# Review of a minibinder against TsaB

The target is TsaB from Bacillota, the type 1 dimerization subunit of the tRNA (adenosine(37)-N6)-threonylcarbamoyltransferase complex.

Target sequence: MNILAIDTTSTGLSIALVKGEESHYFTKEIGKSGHSATLMPQIDDMLKSHGVSVQNLDAVAVNVGPGSFTGIRIGVSAMTAIAFATGAKRIAVTSFDLIAHQRGEILAAVDAGHGNLYLAKCRNGKVLETSFCEASDAAKISGAVFTTLNDVGQTLAEVVKEKAQNGEYVNVFEPFYMRKSQAEREKDEV

Starting binder sequence: MKRDDDEDDEEFEEDKFERNFFILYKYVKAALYNMSPGEYKEFMDFIKEFLEAVFEEAEEEEED

Predicted complex (target, then binder):
Amino acid sequence: MNILAIDTTSTGLSIALVKGEESHYFTKEIGKSGHSATLMPQIDDMLKSHGVSVQNLDAVAVNVGPGSFTGIRIGVSAMTAIAFATGAKRIAVTSFDLIAHQRGEILAAVDAGHGNLYLAKCRNGKVLETSFCEASDAAKISGAVFTTLNDVGQTLAEVVKEKAQNGEYVNVFEPFYMRKSQAEREKDEV
Amino acid sequence: MKRDDDEDDEEFEEDKFERNFFILYKYVKAALYNMSPGEYKEFMDFIKEFLEAVFEEAEEEEED
């Protein structure tokens, strides 16, 4: 089974290739705006280096967020185009799935910009509930987990392999923005 | 940090953007020959989304 997975939601670029029983991966810091310039060349290099044609992918996977809005769109649109052209199945991963992988009960956190946080209560790799935390309250939070136990690339490979084994596929990649609509300003009442 | 050292220039950065797009196109172009009109429209929506995201990333870089 061949699976290509990417994460473009932060300042790093993570790419993983599951090739049968093997996994190949890396994480590279690329700066704030490097995803659009580097994503496809790095995918191409990964596939070529391990003798995998894009046409032989059984599935593609992408981190749908939360995270960098522009980074999410770049990753989601690229993987959607590949899945459409190849007929590959689709595996959606969230930033919280990666942080919570192989952990017990945690409060996972993702930088939401301007000192704000996207938060999730997670247990045994599953997201139980999510919330948005404004910067003024973010300074009061303790014990939040911002990163994986392992390299993001390694964790991405492990999560997508597990989702494939469990048959956890989606028909459409839907970006997970954790957006604040005008109505969402009332979240402090819920 | 800057990624350039030797003979970097603006054309080198544009070449990376162009290569990024051309690789994606290379992967998908075979499907174009067999698309129905509905599939072609859906595919073009994916390309539009990709291009919009690329332009948004560039705007984030070019702030005043």

All structures and binding outcomes here are computer predictions, not measurements.

1. For the swaps of isoleucine 23 to valine and tyrosine 27 to glutamate, predicted binding is lower. In the starting binder's first helix, Ile23 rests against target Met40, Pro41 and Asp44, while Tyr27 covers target Met40, Val54 and Ile82 and hydrogen-bonds to Asp44. The candidate cannot be placed reliably, so its contacts are unknown. A negative charge near that aspartate and its nonpolar neighbors is a plausible cause, though the shorter valine may contribute. The starting binder remains the working design.

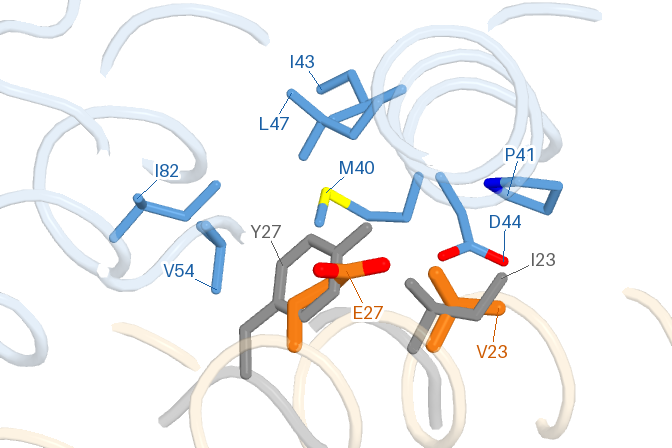
Tyrosine 27 to glutamate and isoleucine 23 to valine near target Met40, Pro41 and Asp44, with old side chains gray, new ones orange and target residues blue. Here and below, any dashes link polar atoms that lie close in one sampled model; a bond that most other predictions lack is treated as absent in the text.

2. In this binder, aspartate 4 to glutamate does not appreciably alter predicted binding. The position lies in a loop near the N-terminus, and neither side chain keeps any contact with the target. The swap is not kept.

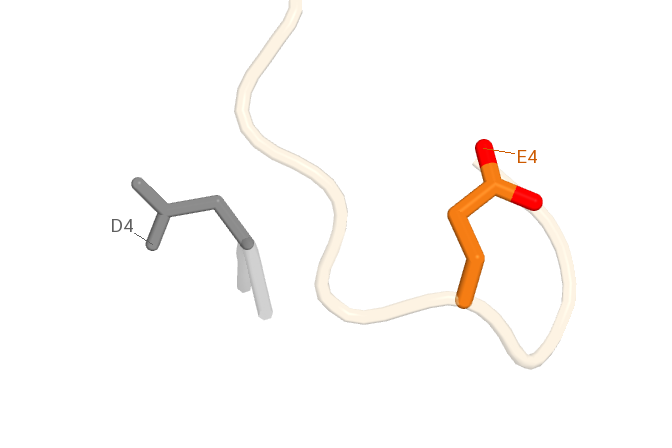
Aspartate 4 to glutamate, with the old binder laid onto the new pose and no target residue close enough to draw.

3. Consider tyrosine 27 to methionine with glutamate 61 to leucine. The pair helps predicted binding. Binder Met27 gives up the hydrogen bond to target Asp44 and the contact with Ile82, but reaches Ile43 and Leu47 while keeping Met40, Asp44 and Val54. A flexible, nonpolar chain may suit this largely hydrophobic patch. In the second helix, Leu61 trades a hydrogen bond to target Ser33 for packing against Lys32 and Ser33. Elsewhere, binder Leu24 picks up target Ile82, and binder Met35 and Phe43 meet target Ala85, while the salt bridges from binder Lys26 and Glu52 disappear. Neither swap can be credited alone, and both enter the working design.

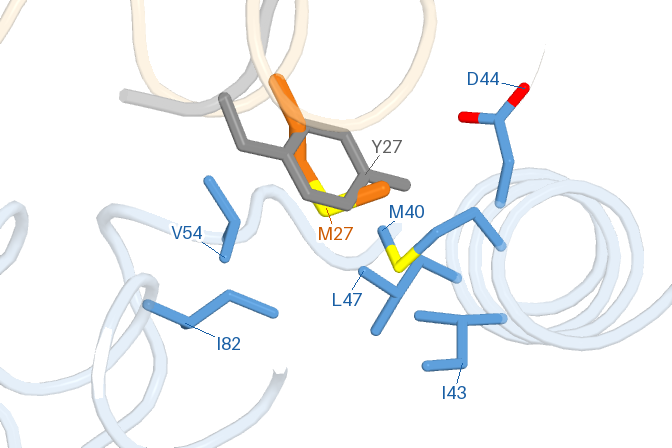
Tyrosine 27 to methionine among target Met40, Ile43, Asp44, Leu47, Val54 and Ile82.

4. Glutamate 52 to lysine likely makes the binder neither tighter nor looser than the working design. By now this second-helix position only grazes target Arg73, as does the lysine, which may explain why reversing the charge matters so little. Glu52 stays.

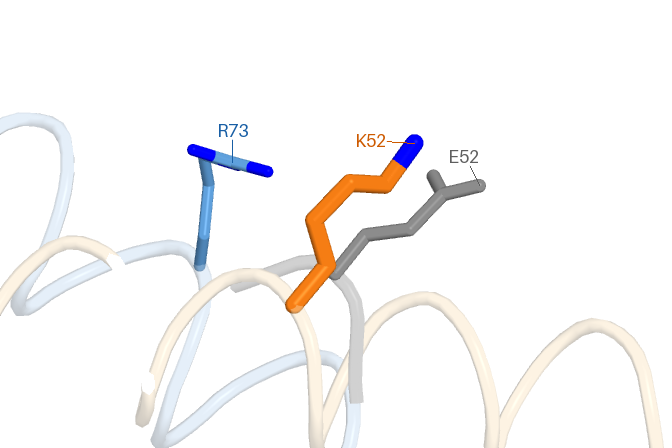
Glutamate 52 to lysine near target Arg73.

5. For isoleucine 47 to valine, predicted binding is higher. Ile47, in the binder's second helix, only brushes target Ala81, and the smaller valine has no lasting target contact. The contacts do not explain the gain. Val47 joins the working design.

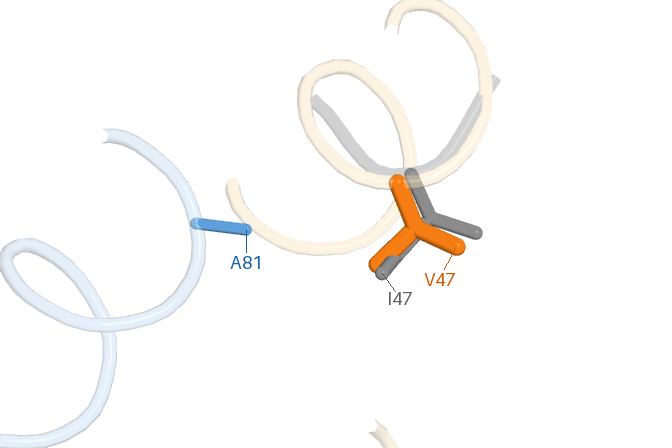
Isoleucine 47 to valine near target Ala81.

6. In this binder, alanine 53 to arginine with glutamate 57 to isoleucine sharply reduces predicted binding. Both sit in the second helix. Ala53 fits against target Arg73 and Ile74, while Glu57 lies against Gly34, His35, Thr70 and Ile74 and hydrogen-bonds to His35 and Ser36, including their backbone. No dependable placement emerges for the candidate. Arginine could crowd and repel target Arg73, and isoleucine's side chain cannot form hydrogen bonds, so either swap could be responsible. Both are discarded.

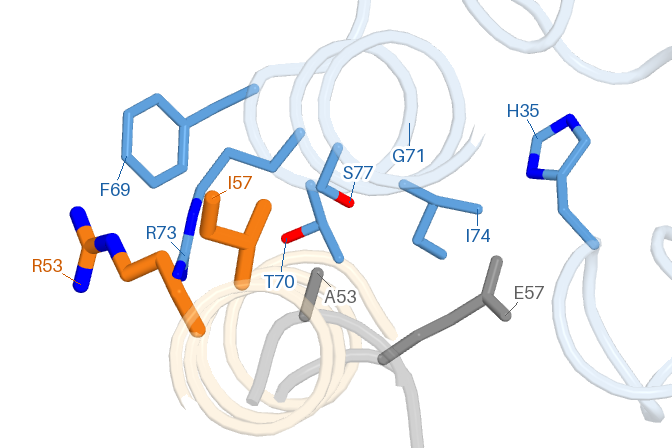
Glutamate 57 to isoleucine and alanine 53 to arginine, laid onto the earlier design's pose near target His35, Thr70, Arg73 and Ile74.

7. Consider valine 54 to leucine. It helps predicted binding. In the second helix, Val54 touches target Ser36, and the longer leucine keeps that contact while reaching Ile74. Binder Phe50 also gains target Leu39, although binder Glu60 stops packing against target Thr70. The added nonpolar contact is a reasonable explanation for the gain, and Leu54 is carried forward.

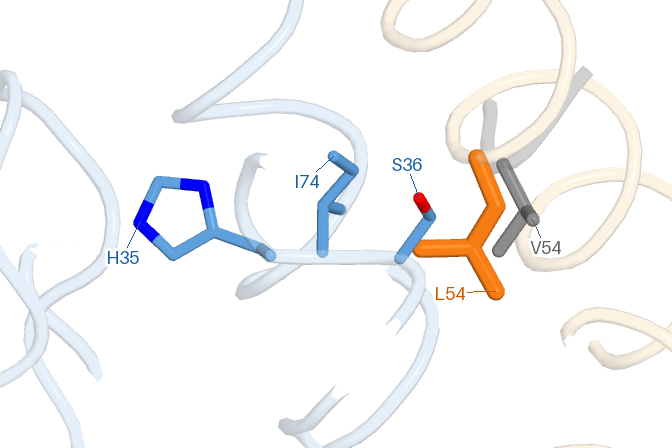
Valine 54 to leucine beside target His35, Ser36 and Ile74.

8. Phenylalanine 43 to asparagine likely makes the binder much looser than the working design. From the second helix, the ring lies against target Ala81, Phe84 and Ala85. Asparagine still touches the last two and hydrogen-bonds to the backbone of Ala81, but binder Met27 loses target Leu47 and binder Phe50 loses target Ser77. One hydrogen bond appears to be a poor exchange for a large hydrophobic side chain on this nonpolar surface. Phe43 stays.

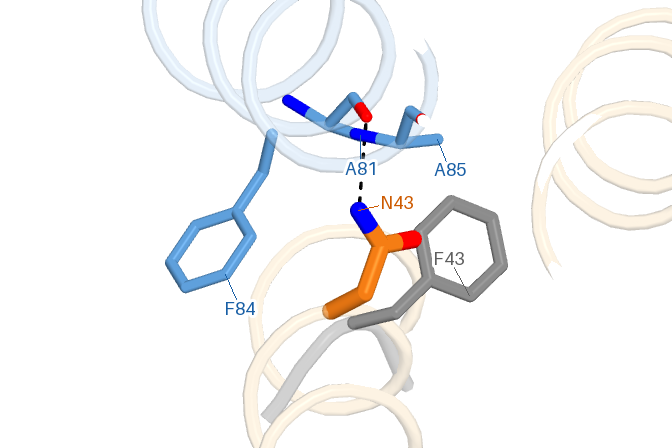
Phenylalanine 43 to asparagine against target Ala81, Phe84 and Ala85.

9. For glutamate 49 to methionine with leucine 54 to methionine, predicted binding is lower. In the second helix, Glu49 forms a salt bridge with target Arg73 and leans on Ser77, whereas Met49 loses the bridge and scarcely reaches the serine. Binder Met54 keeps target Ser36 but lets go of Ile74, the contact that leucine added over valine. Either loss could account for the decline, and neither swap is kept.

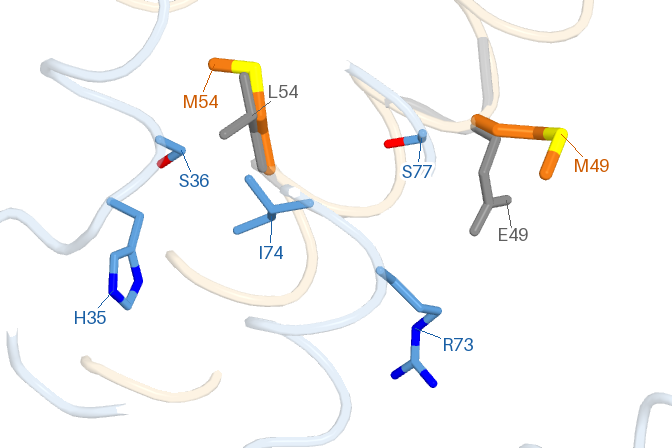
Leucine 54 to methionine and glutamate 49 to methionine near target Ser36, Arg73, Ile74 and Ser77.

10. In this binder, glutamate 13 to glutamine with glutamate 60 to lysine leaves predicted binding about the same. Position 13, in the first helix, loses only a marginal touch on target Ser36. Lys60, late in the second helix, hydrogen-bonds to target Thr70 as the glutamate does, plausibly because a hydroxyl can partner either charge. The working design is unchanged.

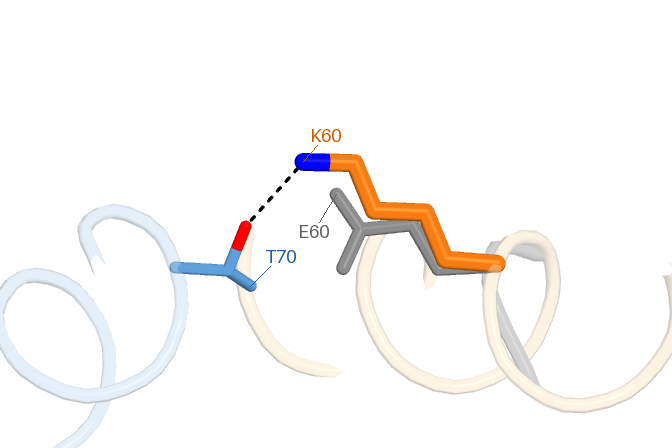
Glutamate 60 to lysine beside target Thr70.

11. Consider alanine 31 to asparagine, asparagine 34 to lysine and phenylalanine 46 to leucine. Together they help predicted binding. Late in the first helix, Ala31 touches only target Ala85. Asn31 keeps that contact, adds Thr86 and hydrogen-bonds to Gln55 and the backbone of Ala85. Binder position 34 has no stable target contact either way, and Leu46 in the second helix meets the same target Thr80, Ala81 and Phe84 as the phenylalanine. The new hydrogen bonds are the most visible explanation, but no candidate isolates them. All three swaps enter the working design.

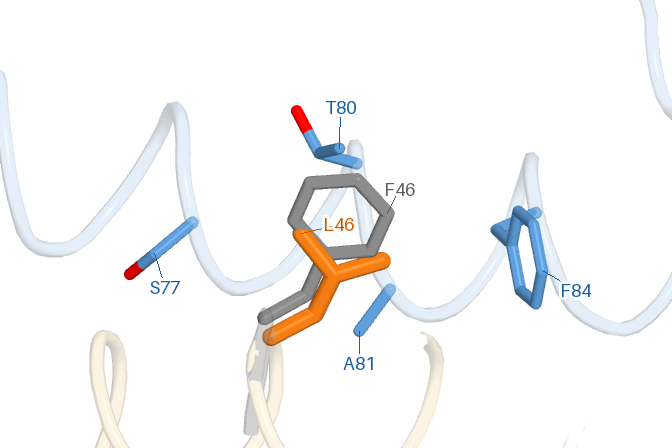
Phenylalanine 46 to leucine near target Ser77, Thr80, Ala81 and Phe84.

12. Lysine 16 to histidine likely leaves the binder about as tight as the working design. In the first helix, Lys16 rests on target Ala37, and histidine adds Ser36. Elsewhere, binder Leu61 regains a contact with target Lys32, while binder Met27 loses a backbone hydrogen bond to target Gln55. These changes may be minor or may offset each other. Lys16 stays.

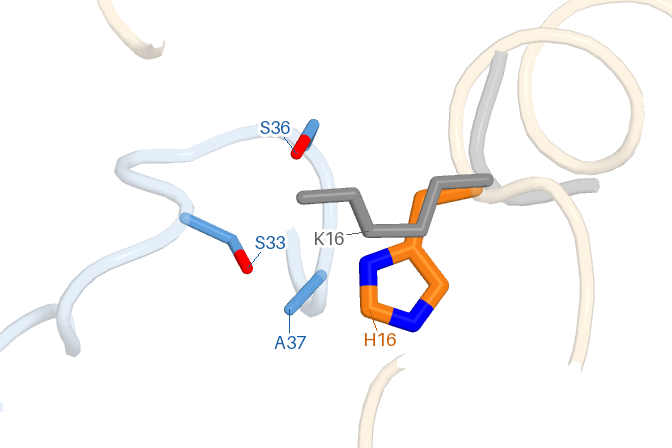
Lysine 16 to histidine near target Ser33, Ser36 and Ala37.

13. For glutamate 13 to phenylalanine, lysine 16 to histidine and alanine 58 to lysine, predicted binding is steady. Binder Phe13 finds no lasting partner, His16 again meets target Ser36 and Ala37, and Lys58 in the second helix newly touches target Ser33. Extra contact with these small residues seems to be worth little, and none of the swaps is kept.

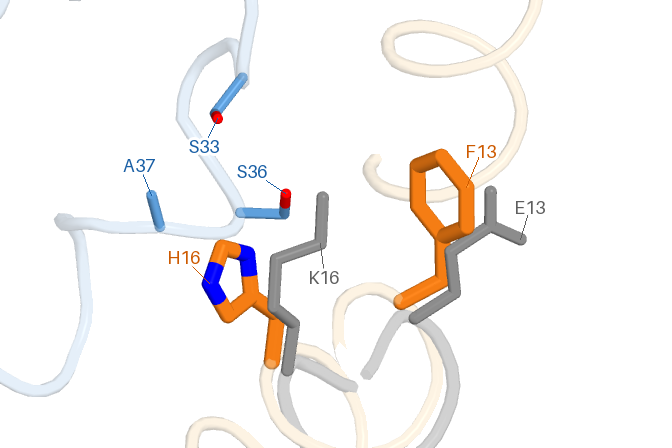
Lysine 16 to histidine and glutamate 13 to phenylalanine near target Ser33, Ser36 and Ala37.

14. In this binder, methionine 27 to isoleucine, glutamate 42 to lysine and glutamate 56 to valine together barely alter predicted binding. Binder Ile27 keeps target Val54 and the backbone hydrogen bond to Gln55 but loses Met40, Asp44 and Leu47. In the second helix, Lys42 lies against target Phe84 as the glutamate does, and Val56 keeps target Thr70 but loses the salt bridge to Arg73. Binder Lys26 recovers its salt bridge with target Asp44, though it also nears the like-charged Lys48. That bridge may compensate, or the lost contacts may be dispensable. The working design stands.

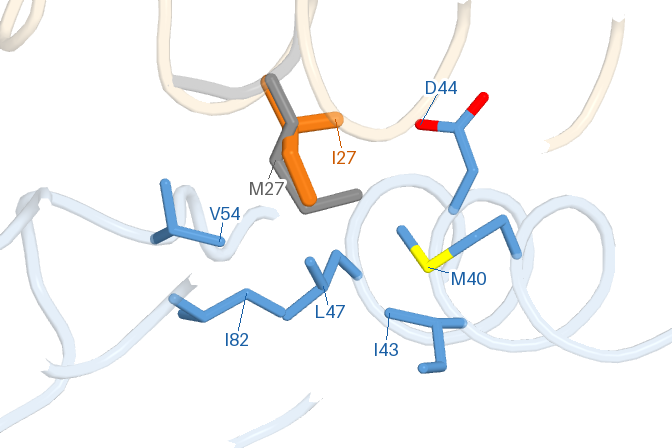
Methionine 27 to isoleucine among target Met40, Ile43, Asp44, Leu47, Val54 and Ile82.

15. Consider methionine 35 to histidine. It hurts predicted binding badly. From the loop between the binder's helices, Met35 nestles against target Phe84 and Ala85. Histidine loses both packing contacts and instead hydrogen-bonds to the backbone of Ala85. As at binder position 43, a polar contact seems unable to replace hydrophobic cover of this patch. Met35 stays.

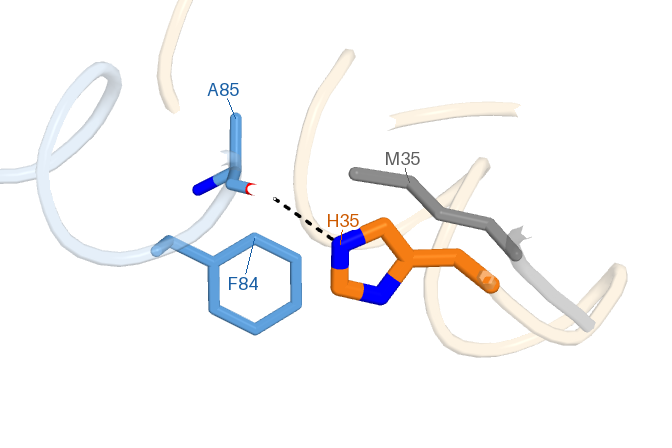
Methionine 35 to histidine beside target Phe84 and Ala85.

The best design is the one reached with candidate 11, carrying Met27, Asn31, Lys34, Leu46, Val47, Leu54 and Leu61. It is predicted to bind far better than the starting binder, and its interface is modelled with confidence.

Final binder sequence: MKRDDDEDDEEFEEDKFERNFFILYKMVKANLYKMSPGEYKEFMDLVKEFLEALFEEAEELEED

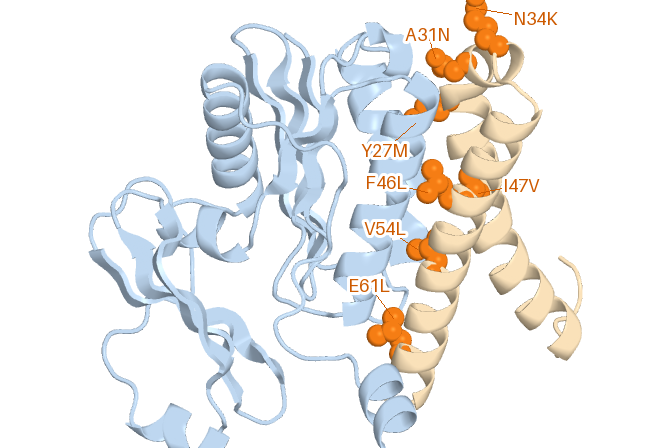
The final complex, with the target pale blue, the binder pale orange and side chains that differ from the start as orange spheres.

The predictions favor, most clearly, hydrophobic cover of target Ala81, Phe84 and Ala85. Binder Phe43 and Met35 supply it, and a polar swap at either is very costly even when it adds a hydrogen bond. Beside them, position 46 accepts leucine or phenylalanine, and Asn31 offers hydrogen bonds to target Gln55 and Ala85 while preserving its packing, though its own share of the gain is untested.

Around target Met40 and Val54, the favored designs keep binder Ile23 and an uncharged, hydrophobic residue at 27, where methionine is retained and isoleucine appears tolerable. Glutamate at 27 with valine at 23 is best avoided. Binder Asn20, Leu24 and Phe50 also engage target Met40 in the final model but are never varied.

Near target Arg73 and Ile74, the predictions favor binder Leu54 reaching the isoleucine, a small Ala53, Glu49 pairing with the arginine and Glu57 hydrogen-bonding to target His35. The evidence for those last three comes from paired swaps. Val47 is also favored, for no visible reason. The swaps tried at binder positions 4, 13, 16, 42, 52, 56, 58 and 60 change predicted binding little, so these appear to offer the most freedom.